# Substitutions in a nanobody against a bacterial substrate-binding protein

The target is a transporter substrate-binding domain-containing protein from Enterobacterales, possibly one domain of it: LSNPVYLDQLAVASIEGYDTLDQLKGKKVGTVEGYAWVTQMENELEGSTTYPSSLNLAQDIQSKRIDAGLEGYGAAVVLNKNSNVKVRLLKADPR

The starting nanobody is: QVQLVESGGGLVQAGGSLRLSCAASGFTLSRSNTRWYRQAPGKEREWVAAIYGRTGSTYYADSVKGRFTISRDNAKNTVYLQMNSLKPEDTAVYYCNVLEKEGRRIPNEYWGQGTQVTVSA

The two are predicted to dock like this:
């Protein structure tokens, strides 16, 4: 087989352990530039903060400047592993 | 100059009501997302409610849903938090927070100084 194609699954990083879009509504949420789902997030979560990198996002979650981040699961796990930030895969809502 | 002025806090008996106000000057709340947070002594700050600027949609923490109502009066550039059926657990300093994005990648963020709400048994 050719090299496997890996797609980062979308995760919620938060101290509270959120894992649905409904839980994020109303809260201060960050995302990372360049992900295809950023437009959907802005439609669902109006007024989100867009960060230039996963590192910048993780720093603000860990310092409690924002309530949650939406980003790739792999990056979220690595960047938050030594903190009180929980990383949960985003549960799908009815499509 | 930008200013957020909170008011309406006070002492109230359990079961009572209060209405908090967050009045803004220097920018328009109808294009900003406004949130209420609260912090009780010895606890971390807790999100309570939000109203989105573009859509006017409202959201509530489970602990206050059905008891609190956030609203906005665009003519007065003021957001309100109507708090009914207050419980001693609602005792906290309540903070108004505003995010003004207006095409920015990172929004401008403003906080009020807080208003004390005390609910006695």
């Amino acid at each position: 087989l050719s090299n496997p194609v890996y797609l980062d699954q979308l995760a919620v990083a938060s101290i509270e352990g959120y894992d649905t879009l409904d839980q994020l509504k109303g809260k201060k949420v960050g995302t990372v530039e360049g992900y295809a789902w950023v437009t959907q997030m802005e439609n669902e979560l109006e007024g989100s903060t867009t960060y230039p990198s996963s590192l910048n996002l993780a720093q603000d979650i860990q310092s409690k400047r924002i309530d949650a981040g939406l980003e790739g699961y792999g990056a979220a796990v690595v960047l938050n592993k030594n903190s009180n930030v929980k990383v949960r895969l985003l549960k799908a809502d009815p499509r | 100059q930008v200013q957020l002025v909170e008011s309406g806090g006070g002492l109230v008996q359990a079961g009572g009501s209060l209405r908090l106000s967050c009045a803004a000057s220097g920018f328009t709340l109808s294009r900003s997302n406004t949130r209420w947070y609260r912090q009780a002594p010895g606890k971390e700050r807790e999100w309570v409610a939000a109203i989105y600027g573009r859509t006017g949609s409202t959201y509530y923490a489970d602990s206050v849903k059905g008891r609190f109502t956030i609203s906005r009066d665009n003519a007065k550039n003021t957001v309100y938090l109507q708090m009914n059926s207050l419980k001693p657990e609602d005792t906290a300093v309540y903070y108004c927070n505003v995010l003004e994005k207006e095409g920015r990648r990172i929004p401008n963020e403003y906080w009020g100084q807080g208003t004390q709400v005390t609910v006695s048994a």

The site centres on the target's K25–K28 loop, flanked by the E42–P52 stretch and the K64–D67 loop. The nanobody's R35, W47 and Y52 hydrogen-bond to the backbone of target G26, while CDR3 reaches target K28, E42 and the strand at T49 and T50. Residues are numbered sequentially along each chain, without an antibody scheme.

Nothing here is measured in a lab: all structures and outcomes are computed predictions. Each variant is made from, and compared with, the best design so far.

## K101N

K101N in CDR3 gives a better predicted binder. The lysine forms a salt bridge with target E42 and a hydrogen bond to the S48 backbone, whereas the shorter, neutral asparagine holds no steady contact. The pose shifts: framework E44 settles against target K64, and the nanobody's T55 loses a backbone hydrogen bond to target E46. The benefit may come from this repositioning. N101 is carried forward.

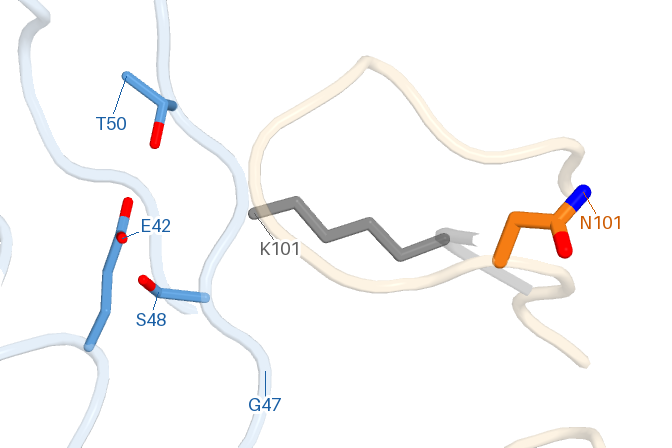
K101N, with the old side chain in gray, the new one in orange, and target E42, G47, S48 and T50 in blue. The close-ups each come from a single predicted structure, whose polar contacts are dashed; the text goes by what most predictions agree on, which may be fewer bonds.

## Y52H

Y52H in CDR2 is predicted to impair binding severely. The tyrosine hydrogen-bonds to the backbone of target G26 and lies against G26 and E46. Histidine is shorter and may be unable to do both, and the variant cannot be placed reliably on the target.

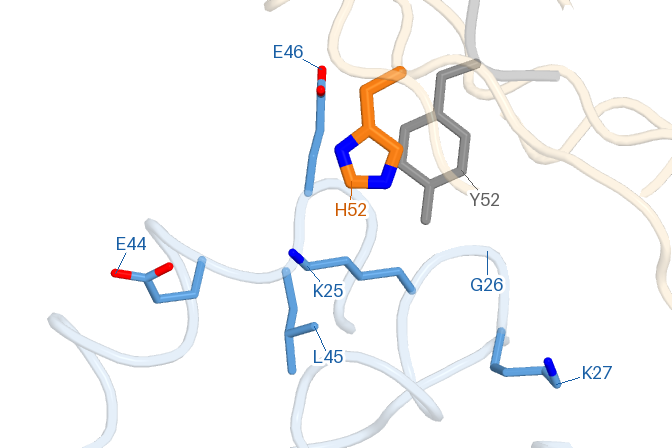
Y52H beside target K25–K27 and E44–E46.

## A50V and Y59E

Together, A50V and Y59E in CDR2 are predicted to be tolerated, with little net change. A50 rests on target G26 and Y59 on K25 and G26, but their replacements only graze these residues. In a shifted pose, the nanobody's N33 and N97 gain hydrogen bonds to target G47 and K28, while its Y37 loses hold of D67. Gains and losses appear to cancel, and neither substitution is kept.

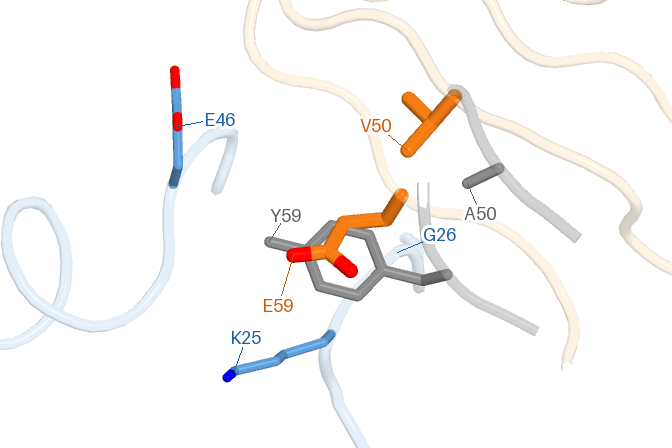
A50V and Y59E near target K25, G26 and E46.

## E109Q

With E109Q in CDR3, the modelled interaction gets much weaker. The glutamate forms a salt bridge with target K28. Glutamine has a similar shape but no charge, and no dependable pose emerges, suggesting that this design relies on the charge pair.

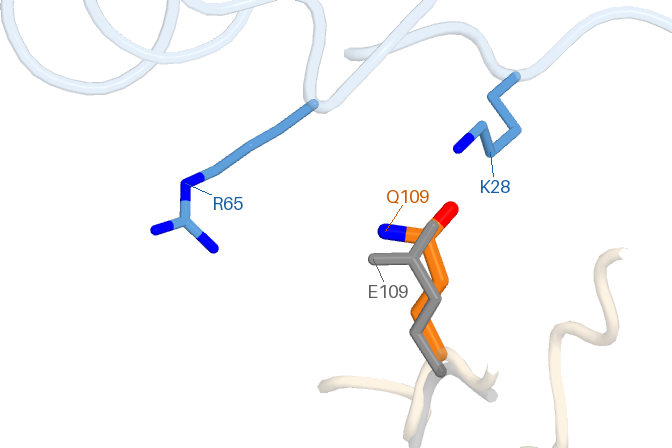
E109Q laid onto the earlier pose, beside target K28 and R65.

## N33F and Y52M

Combining N33F in CDR1 with Y52M is predicted to destabilize the complex greatly. N33 only brushes target E46, so phenylalanine adds bulk at the edge of the contact, while methionine removes the ring and hydroxyl that face G26. The placement becomes uncertain, and the two effects cannot be separated.

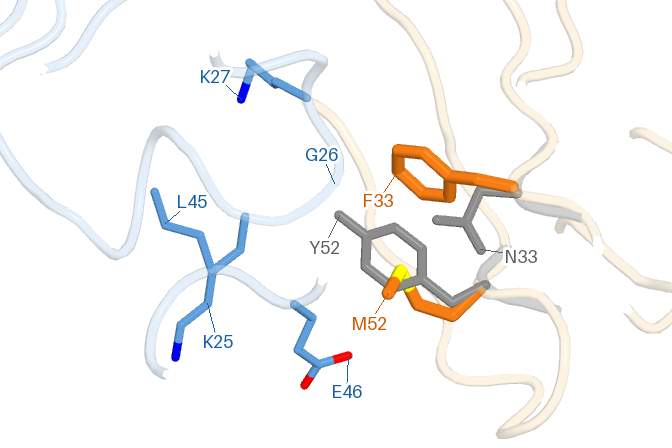
N33F and Y52M laid onto the earlier pose, near target K25–K27, L45 and E46.

## Y59F

Y59F makes a far poorer predicted binder, with no reliable pose. Phenylalanine retains the ring that covers target K25 and G26 and lacks only the hydroxyl. Since glutamate is tolerated here alongside A50V, a polar tip may matter, but the contacts do not explain so large a loss.

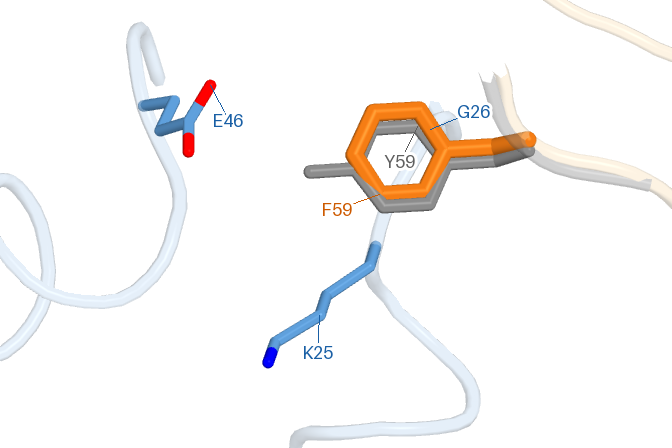
Y59F laid onto the earlier pose, near target K25, G26 and E46.

## Y52F

Y52F is predicted to be highly damaging. The ring could still lie against target G26 and E46, but it has no hydroxyl to offer the G26 backbone, and the pose becomes uncertain. Of the changes at this position, this points most directly to the hydrogen bond.

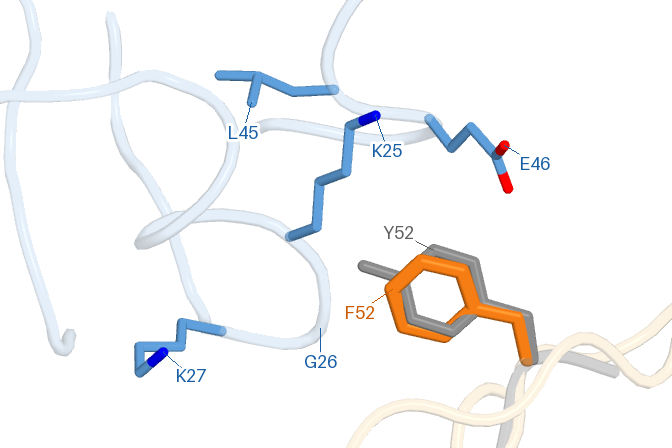
Y52F laid onto the earlier pose, beside target K25–K27, L45 and E46.

## E102T

E102T in CDR3 weakens the modelled interaction. The glutamate rests against target G47, while the shorter threonine makes no lasting contact. The nanobody's Y52 and R54 gain contacts with target L45 and E46, apparently too little to compensate. E102 stays.

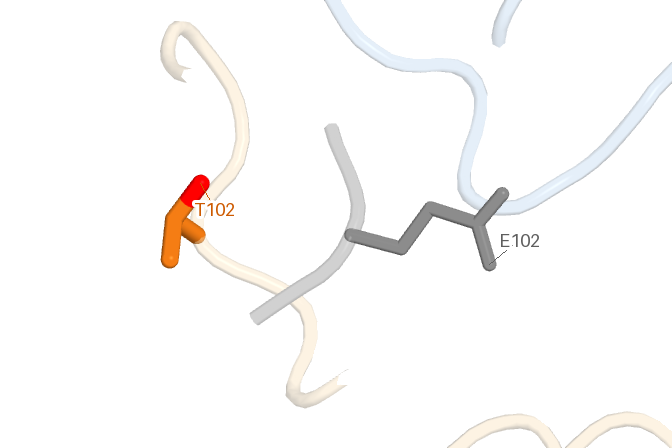
E102T, with the old binder laid onto the new pose and no target residue close enough to draw.

## Y52D

Y52D is predicted to destabilize the complex sharply, leaving no trustworthy placement. Aspartate probably cannot reach target G26 as tyrosine does, and it brings a negative charge close to the acidic E46.

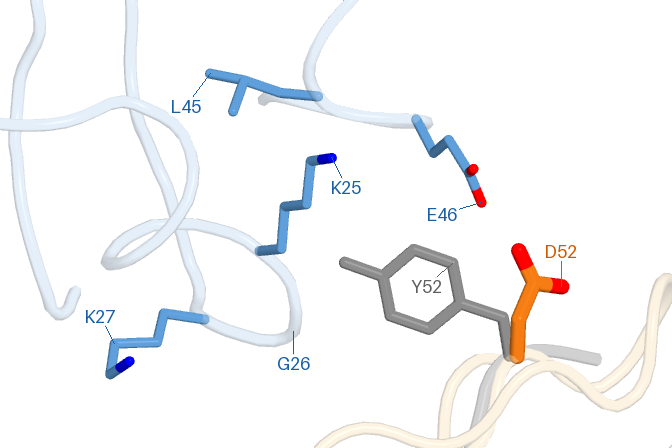
Y52D laid onto the earlier pose, beside target K25–K27, L45 and E46.

## R35I

Predicted binding is badly impaired by R35I in CDR1. The arginine hydrogen-bonds to the backbones of target G26 and K27 and lies against G26 and K28. Isoleucine is short and has no side-chain donor, which probably explains why the variant finds no convincing pose.

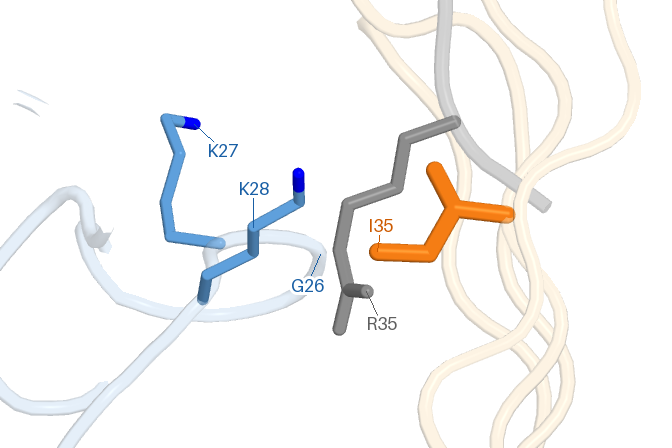
R35I beside target G26, K27 and K28.

## Y52K

Y52K yields a much poorer predicted binder whose position is unresolved. Lysine can donate hydrogen bonds and might pair with target E46, but a flexible chain seems no substitute for a rigid ring holding a hydroxyl against G26.

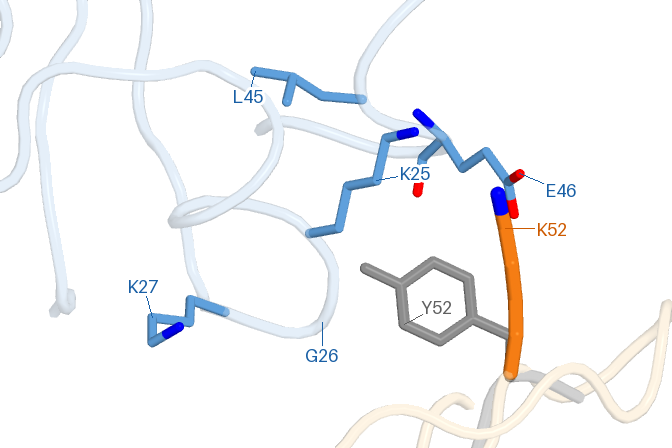
Y52K laid onto the earlier pose, beside target K25–K27, L45 and E46.

## E109W

The modelled interaction gets far weaker with E109W, and no clear pose remains. Tryptophan gives up the salt bridge to target K28 and puts a bulky ring in a polar spot, which is probably a poor fit.

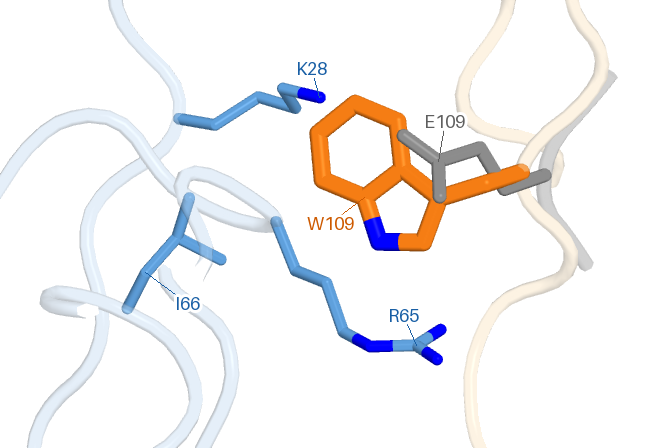
E109W laid onto the earlier pose, near target K28, R65 and I66.

## Y59D and E102D

Y59D together with E102D is predicted to be very damaging. Both side chains get shorter, which may pull position 59 away from target K25 and G26 and position 102 away from G47. With no dependable pose, the loss cannot be assigned to either one.

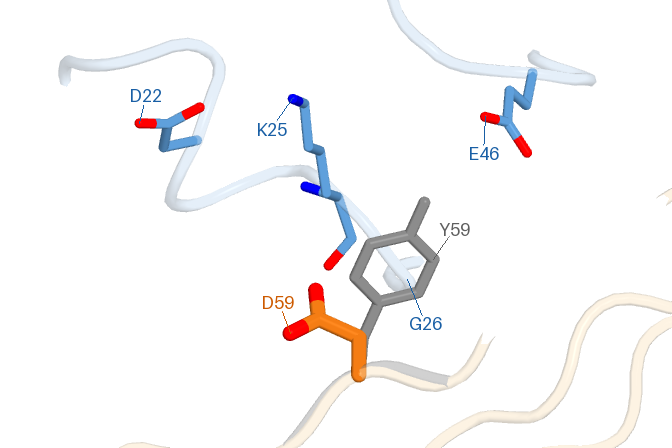
Y59D laid onto the earlier pose, near target D22, K25, G26 and E46.

## G53A

G53A in CDR2 is predicted to stabilize the complex. Neither glycine nor alanine touches the target steadily, though the nanobody's R35 gains contact with target K27. Alanine restricts backbone motion, so it may steady the loop next to Y52. A53 joins N101 in the best design so far.

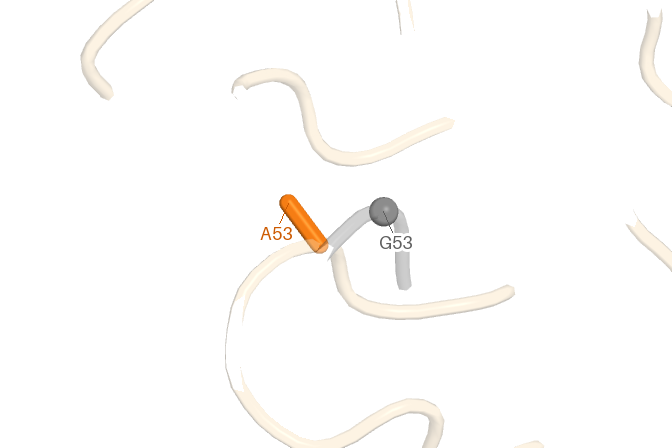
G53A, with no target residue close enough to draw.

## E109Q with A53 in place

On this new background, E109Q again gives a far poorer predicted binder. The salt bridge to target K28 is removed and the placement is unreliable, so A53 evidently does not make up for it.

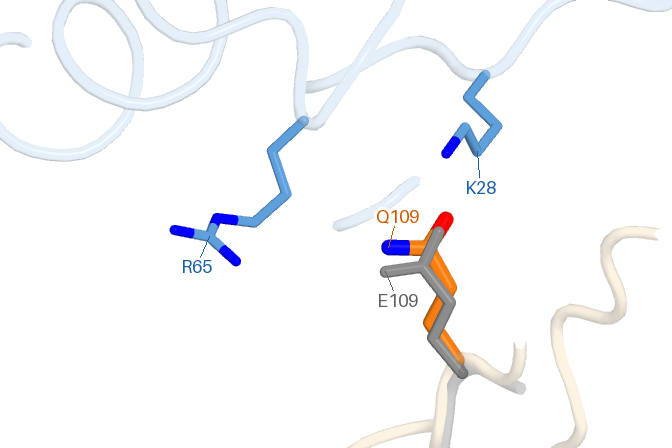
E109Q laid onto the earlier pose, next to target K28 and R65.

## N33P and E109Q

Pairing N33P with E109Q is predicted to improve binding. Where asparagine only skims target E46, proline sits against E46 and G47. Q109 trades the salt bridge for hydrogen bonds to target K28 and the R65 backbone. The nanobody's R35 and A53 gain hydrogen bonds to target E46, while its T55 and Y59 lose contacts there.

This variant differs from the previous one only by P33, so the proline is what makes Q109 workable, perhaps by seating CDR1 more firmly. Whether Q109 adds anything is unknown, because N33P is not tried alone. Both are carried forward.

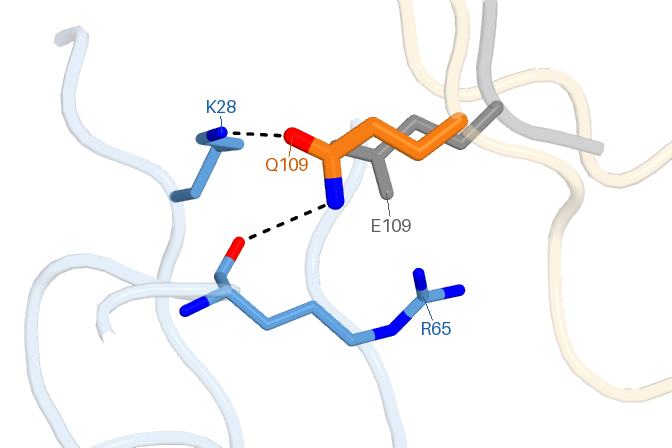
E109Q beside target K28 and R65.

## P107I

P107I in CDR3 is predicted to be advantageous. The proline rests on target T49 and makes a backbone hydrogen bond to R65, yet isoleucine has no steady contact. Instead, the nanobody's R104 comes to lie against target V38 and E42, and its N101 hydrogen-bonds to the G47 backbone, while R35, R54 and T55 each lose a polar contact with target E46. Removing proline's constraint may let CDR3 settle differently. I107 is kept.

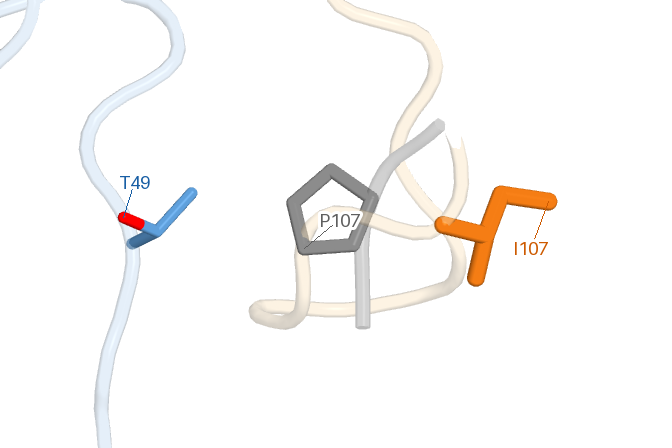
P107I beside target T49.

## A53G

Reverting with A53G is predicted to impair binding drastically, and the pose becomes uncertain. A53 now makes a backbone hydrogen bond to target E46. Glycine has the same backbone groups, so added flexibility is the likelier cause, consistent with the earlier gain from alanine.

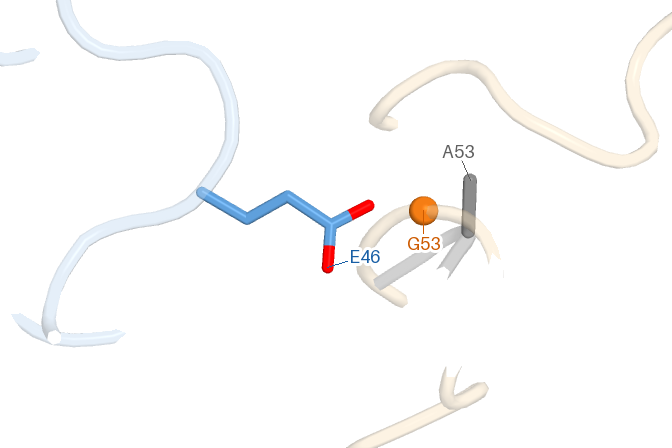
A53G laid onto the earlier pose, beside target E46.

## The final design

The best design overall carries N33P, G53A, K101N, P107I and E109Q. It is a far better predicted binder than the start, with a confidently modelled interface: QVQLVESGGGLVQAGGSLRLSCAASGFTLSRSPTRWYRQAPGKEREWVAAIYARTGSTYYADSVKGRFTISRDNAKNTVYLQMNSLKPEDTAVYYCNVLENEGRRIINQYWGQGTQVTVSA

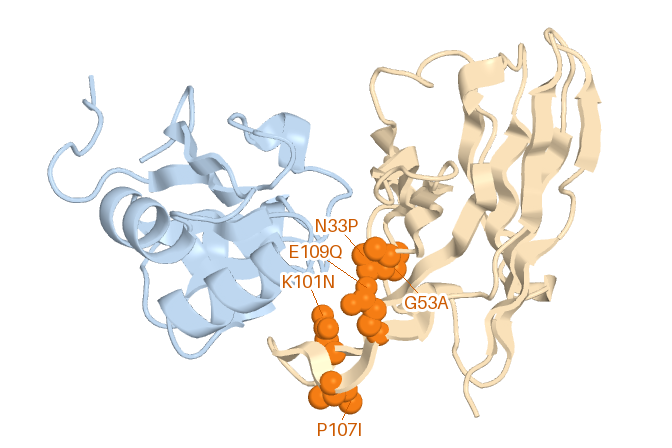
The final complex, with the target in pale blue, the nanobody in pale orange and the changed side chains as orange spheres.

## What this target wants

The predictions favor hydrogen-bond donors aimed at the exposed backbone of target G26 and K27, supplied by the nanobody's R35, W47 and Y52. Position 52 seems to need both ring and hydroxyl, and tyrosine is also the safest choice at 59. Near target E46 and G47, they favor the compact, backbone-restricting P33 and A53.

Target K28 is best met by a polar partner at 109: glutamate, or glutamine when P33 is present. In CDR3, N101 and I107 are preferred, apparently through indirect effects, and in the final model R104 and R105 pair with target E42 and E33 and hydrogen-bond to the T50 backbone.

The predictions argue against replacing Y52, putting a nonpolar side chain at 35 or a bulky one at 109, shortening E102, or returning glycine to 53.